User: The target is a peptidase S9A N-terminal domain-containing protein from unclassified Acidobacteriota, possibly just one domain of it. The binder is a nanobody.

Target: MIFECPNDCSERKLWIEDNPSHKRRLVKEYERSLSISWAPDSRLFFVNDASGSTETLCYIYDAATLKETDLALLIAAGDPESTEFLNVGHSYLNAKRWINSHELFVVLSGHTDEPPLRGFTLRYRVNLNGHVQKLSQHSEEEAQ

Starting nanobody: EVQLVESGGGLVQAGGSLRLSCVASGITDKNNLLAWYRQPPGNERDWVATILETITNYADSVKGRFTVSRDNAKNTLYLQMNSLEPEDTATYYCWDYRNRIWGQGTLVTVSS

Structure prediction before any mutation:
């Protein structure tokens, strides 16, 4: 499967090209930049969408169906404390890599909305079946 | 505008059961996260259970005794509470993640 910006990258559309038919399906439109990674078995891929200067969102797609899973919802479902950090105005959710075809290493970072601004970094091992393991949580109080 | 209304609370003896309902008054996204929280008297609101599609998670204190479910056709979230203990006494709230909305709560009192 191939991800490409067809002939005019100014459109900011992410496509998937099916093999062997070479037919293309639109995955999403975006405003700024994406980072994309295939799972090892090529069934799923993640998209980190740096949709604004104050946020990054992450989605998991099934390549066959284009079913979209919102990674923030998975993390909130498995670690309810994450909601506090997902809901601030400066929240950056990034899938960093596939651990295997069903699990992701994920980083949630950002800072609080009100002074004194307190940075945070939470690291997760996320299974797409809904199991969420928090690996670490750090505050950057010295940067305030 | 989405509103959430909990019901089914009441007074029950230890070991008993209750089923709570939370009805949404608007169209909710079936891919939305819904949750139950509870606030014991004089304490902070604690997470109880979460449902996202078919994925469910529970606080350790209720695992095996409580079951969360939803009926998308009725826009209703349920919490089945079995083997109730006095420590389960609280006001129970439903939460809609995407709309950032709480219900008004339903009181559960478990007597010894």
């Amino acid at each position: 499967m191939i991800f490409e910006c067809p002939n005019d990258c100014s459109e900011r559309k992410l496509w998937i090209e099916d093999n062997p038919s070479h037919k293309r399906r639109l995955v999403k439109e975006y405003e700024r930049s994406l980072s994309i990674s295939w799972a090892p078995d090529s069934r799923l891929f993640f998209v980190n969408d740096a949709s604004g200067s104050t946020e990054t969102l992450c989605y998991i797609y099934d390549a066959a169906t284009l079913k979209e899973t919102d990674l923030a919802l998975l993390i909130a479902a498995g670690d309810p404390e994450s909601t506090e950090f997902l809901n601030v105005g400066h929240s950056y959710l990034n899938a960093k890599r596939w651990i295997n075809s069903h699990e992701l290493f994920v980083v949630l970072s950002g800072h609080t909305d009100e002074p004194p601004l307190r940075g945070f970094t939470l690291r997760y091992r996320v299974n797409l079946n809904g199991h969420v393991q928090k690996l670490s949580q750090h505050s950057e109080e010295e940067a305030q | 505008e989405v509103q959430l209304v909990e019901s089914g609370g009441g007074l029950v003896q230890a070991g008993g059961s209750l089923r709570l309902s939370c009805v949404a008054s608007g169209i909710t996204d079936k891919n939305n996260l819904l949750a139950w929280y509870r606030q014991p008297p004089g304490n902070e609101r604690d997470w109880v259970a979460t449902i996202l599609e078919t994925i469910t998670n529970y606080a350790d204190s209720v695992k095996g005794r409580f079951t969360v479910s939803r009926d998308n056709a009725k826009n209703t979230l349920y919490l089945q509470m079995n083997s109730l203990e006095p420590e389960d006494t609280a006001t129970y709230y439903c939460w809609d993640y995407r709309n950032r909305i709480w219900g008004q709560g339903t009181l559960v009192t478990v007597s010894s």

What does the site look like?

Reply: It centres on the target's helical stretch from L73 to N87, flanked by strand residues K67 to D70 and a patch at L128 to G130. Numbering runs sequentially along each chain, without an antibody scheme. All structures and outcomes here are computed predictions, with no experimental measurement behind them.

User: What does R98I in the binder's CDR3 do?

Reply: It ranks about the same, so the starting design remains the current lead. R98 forms a salt bridge with target D70, whereas isoleucine only grazes target L73. That charge pair appears dispensable here.

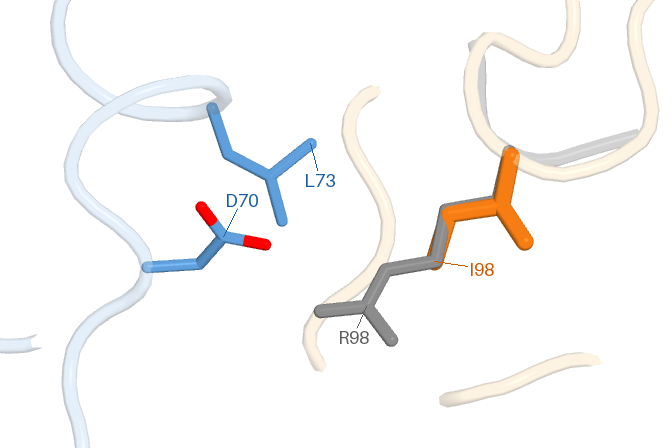
Binder change R98I beside target D70 and L73, with the old side chain gray, the new one orange and target residues blue. Only one of the repeated predictions is pictured each time, with dashes for its possible hydrogen bonds; the text counts only contacts that most of the models share.

User: And L52F, in CDR2?

Reply: The prediction is essentially level, and leucine stays. It rests against target L73, L74 and A77; phenylalanine keeps the leucines but exchanges A77 for T69, apparently an even trade in packing.

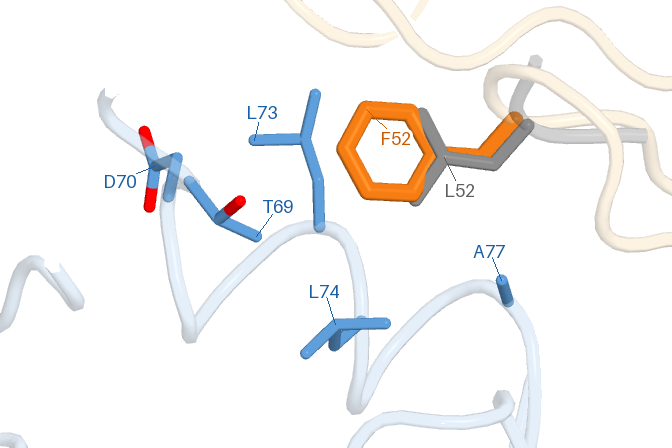
L52F with target T69, D70, L73, L74 and A77.

User: How does N32Q in CDR1 fare?

Reply: This variant ranks alongside the current lead and is not kept. N32 just brushes target L73, and the longer glutamine finds no lasting contact, so little seems gained or lost.

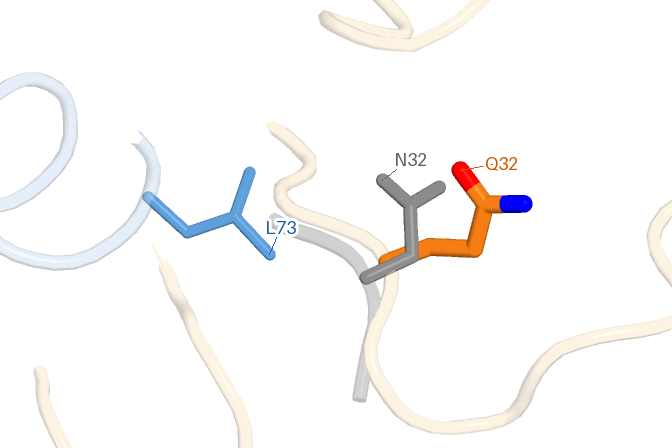
N32Q near target L73.

User: What about Y97K in CDR3?

Reply: It comes out far behind in the prediction and is dropped. Y97 lies against target L73, A76 and T83, while the lysine variant cannot be placed reliably on the target. A flexible, charged chain is probably a poor substitute for a ring on this largely nonpolar surface.

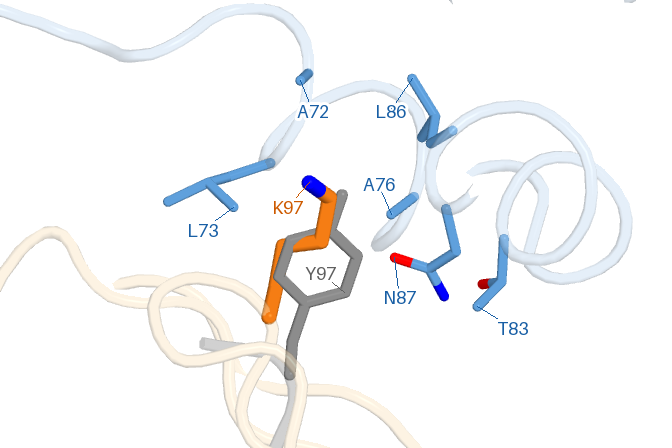
Y97K with target residues including L73, A76 and T83.

User: And Y97W?

Reply: The modelled interface improves, making this the current lead. Tryptophan retains the packing on target L73, A76 and T83, reaches L86, and hydrogen-bonds to T83. Its larger ring system plausibly covers the helical surface more fully.

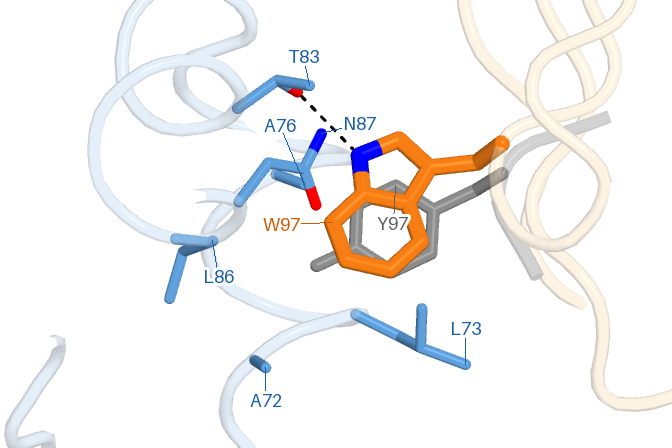
Y97W with target residues including L73, A76, T83 and L86.

User: What happens with T50P in CDR2?

Reply: It is predicted to boost binding, and P50 joins W97 in the current lead. Threonine touches target A77 and hydrogen-bonds to its backbone; proline gives up that bond but nestles against both A77 and P80. Elsewhere, binder L52 loses contact with target A77, and binder W97 loses its hydrogen bond to target T83. The nonpolar fit, perhaps helped by proline's rigidity, seems to outweigh those losses.

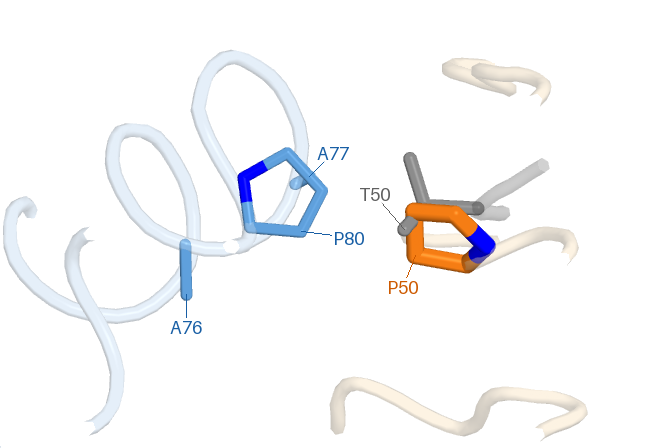
T50P with target A76, A77 and P80.

User: What does N32M do?

Reply: It ranks far lower, so N32 stays. The asparagine only skims target L73, yet with methionine no dependable binding arrangement emerges. The contacts do not explain this, especially as glutamine is tolerated in the starting design.

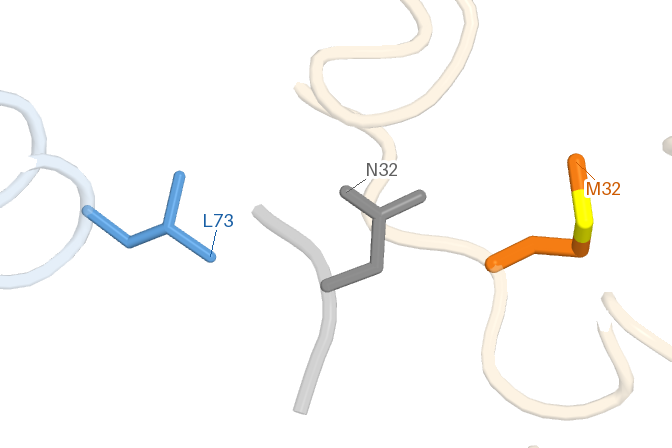
N32M laid onto the earlier design's pose, near target L73.

User: How about L52W?

Reply: The ranking hardly moves, and the change is not adopted. Tryptophan keeps leucine's contacts with target L73 and L74 and adds T69, while binder I55 gains target A77 and loses N129. As with phenylalanine, there seems to be room for a ring but no reward for bulk alone.

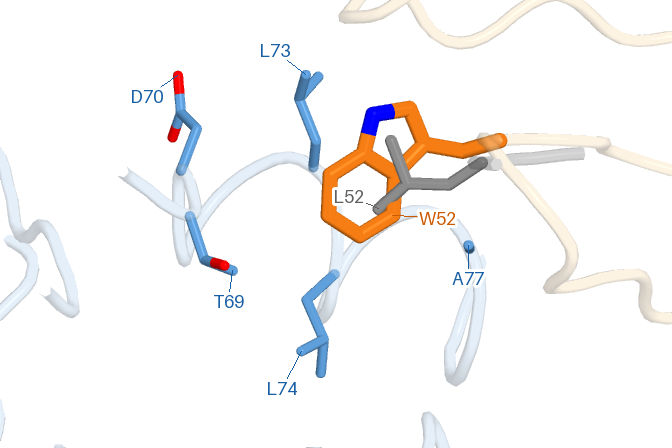
L52W with target T69, D70, L73, L74 and A77.

User: And I55N, also in CDR2?

Reply: The modelled interface deteriorates sharply, so I55 is retained. Isoleucine sits against target N129 and G130; with asparagine, the nanobody's placement becomes uncertain. The side chains are similar in size, which suggests that nonpolar character matters here.

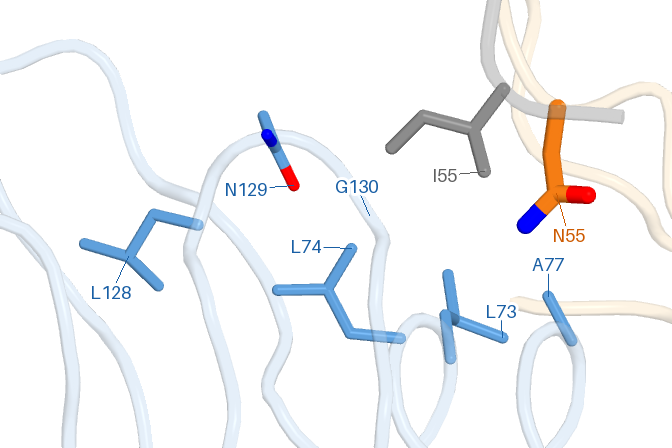
I55N with target residues including L74, A77, N129 and G130.

User: What comes of L33H in CDR1?

Reply: It is predicted to diminish binding greatly and is set aside. L33 fits against target L73, A76 and A77, whereas the histidine variant has no trustworthy pose. Those hydrocarbon side chains offer no hydrogen-bond partners, so burying a polar ring among them is probably costly.

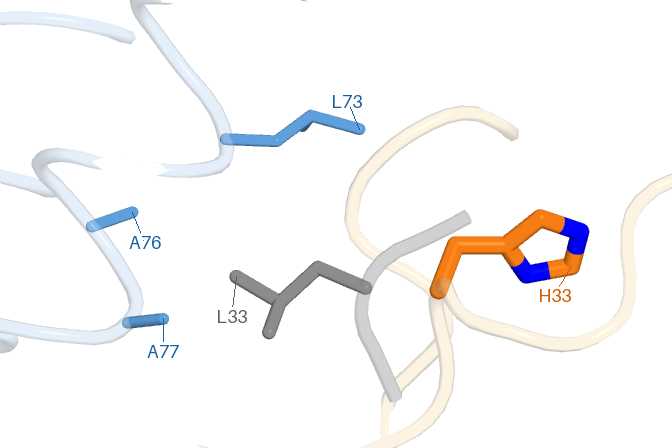
L33H laid onto the earlier design's pose, with target L73, A76 and A77.

User: What about E53S in CDR2?

Reply: This variant ranks lower, and E53 stays. Glutamate forms a salt bridge with target K67, while the short, neutral serine makes no consistent contact. This charge pair seems to matter more than the one between binder R98 and target D70.

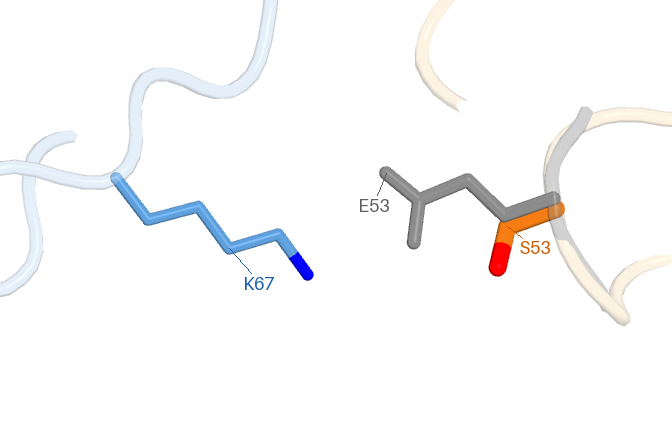
E53S beside target K67.

User: How does L33I compare?

Reply: It falls far behind in the prediction, leaving the current lead unchanged. Leucine's packing on target L73, A76 and A77 gives way to an unreliable placement. Isoleucine is just as large and similarly nonpolar but branches closer to the backbone, so this position probably selects for shape too.

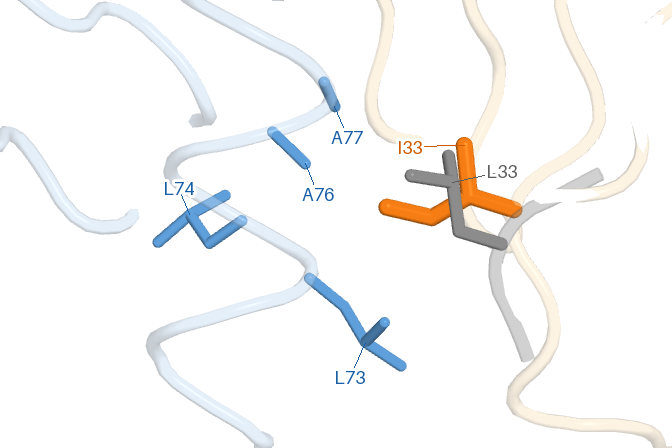
L33I with target L73, L74, A76 and A77.

User: And I55W?

Reply: The modelled interface deteriorates, and isoleucine is kept. Tryptophan preserves the contacts with target N129 and G130 and extends to H131, so contacts alone do not account for the drop. Taken with I55N, it suggests a preference for a nonpolar side chain of moderate size.

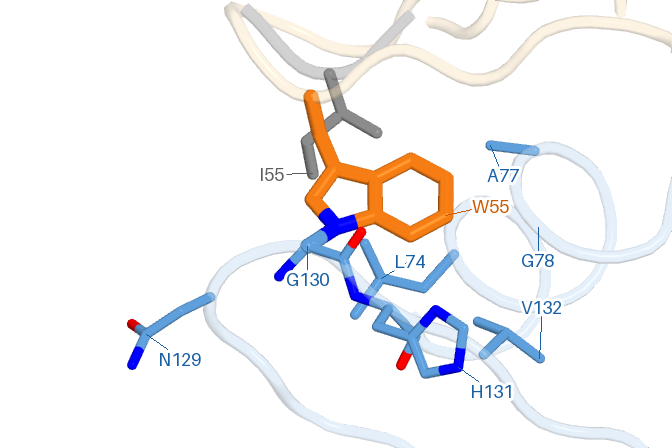
I55W with target residues including N129, G130 and H131.

User: What does L52Y do?

Reply: It comes out ahead in the prediction and becomes the current lead. Tyrosine maintains leucine's packing on target L73 and L74 and adds a hydrogen bond to the backbone of D70. Binder N31 also gains hydrogen bonds to the backbone and side chain of target E68, and binder I55 now meets target L74. Since phenylalanine and tryptophan bring no gain, the hydroxyl is the likely difference, although the phenylalanine comparison uses an earlier lead.

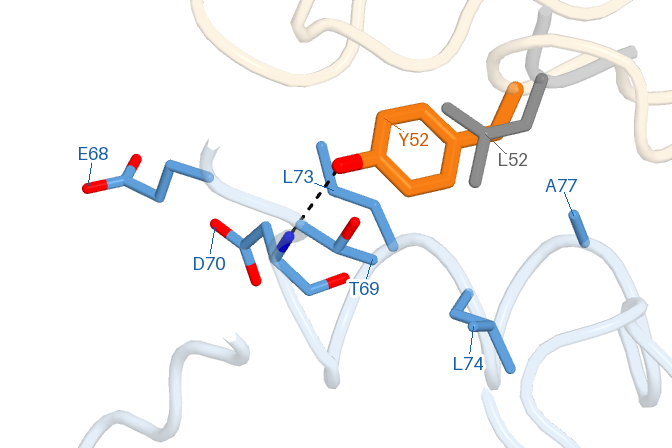
L52Y with target residues including E68, D70, L73 and L74.

User: With Y52 in place, how does L33H fare?

Reply: It again ranks far lower, so L33 stays. Leucine still lies against target L73, A76 and A77, and histidine again leaves the pose unresolved. The added hydrogen bonds apparently cannot compensate for disturbing this patch.

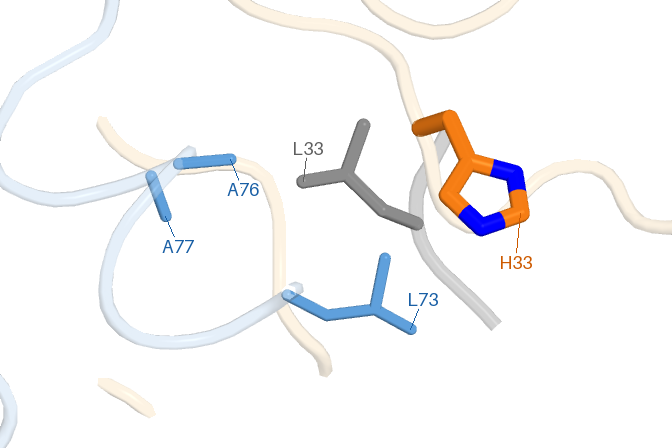
L33H with target L73, A76 and A77.

User: Which design is best overall?

Reply: The one carrying T50P, L52Y and Y97W. It ranks far higher than the start, and its interface is predicted with confidence.

Final nanobody: EVQLVESGGGLVQAGGSLRLSCVASGITDKNNLLAWYRQPPGNERDWVAPIYETITNYADSVKGRFTVSRDNAKNTLYLQMNSLEPEDTATYYCWDWRNRIWGQGTLVTVSS

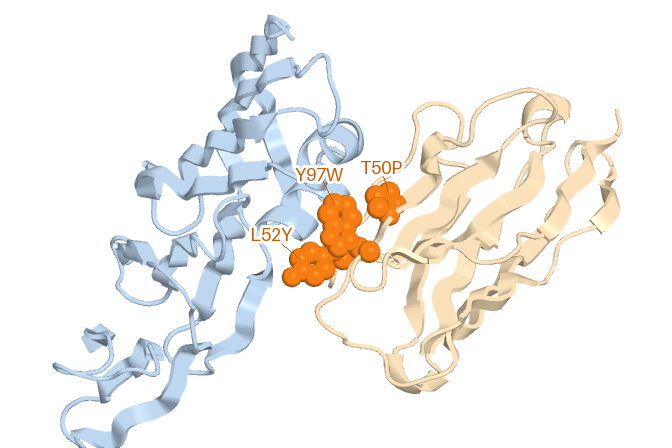
The whole final complex, with the target pale blue, the binder pale orange and the changed side chains P50, Y52 and W97 as orange spheres.

User: What does this target want from a binder?

Reply: The predictions favor closely fitted nonpolar side chains over its helical stretch. Binder L33 covers target L73, A76 and A77; binder P50 meets target A77 and P80; and the broad ring of binder W97 spans target L73, A76, T83, L86 and N87. The medium-sized I55 links target L74 and A77 to the N129 and G130 patch.

Around that core, they favor specific polar partners: tyrosine at binder position 52, bonding to the backbone of target D70, and glutamate at 53, facing target K67. Binder N31, W47, N57 and R100 also form hydrogen bonds in the final model, though no variant tests them, while R98 looks replaceable.

They argue against histidine or isoleucine at binder position 33, lysine at 97, asparagine or tryptophan at 55, serine at 53 and, for unclear reasons, methionine at 32. Matching shape and polarity appears to count for more than simply adding bulk.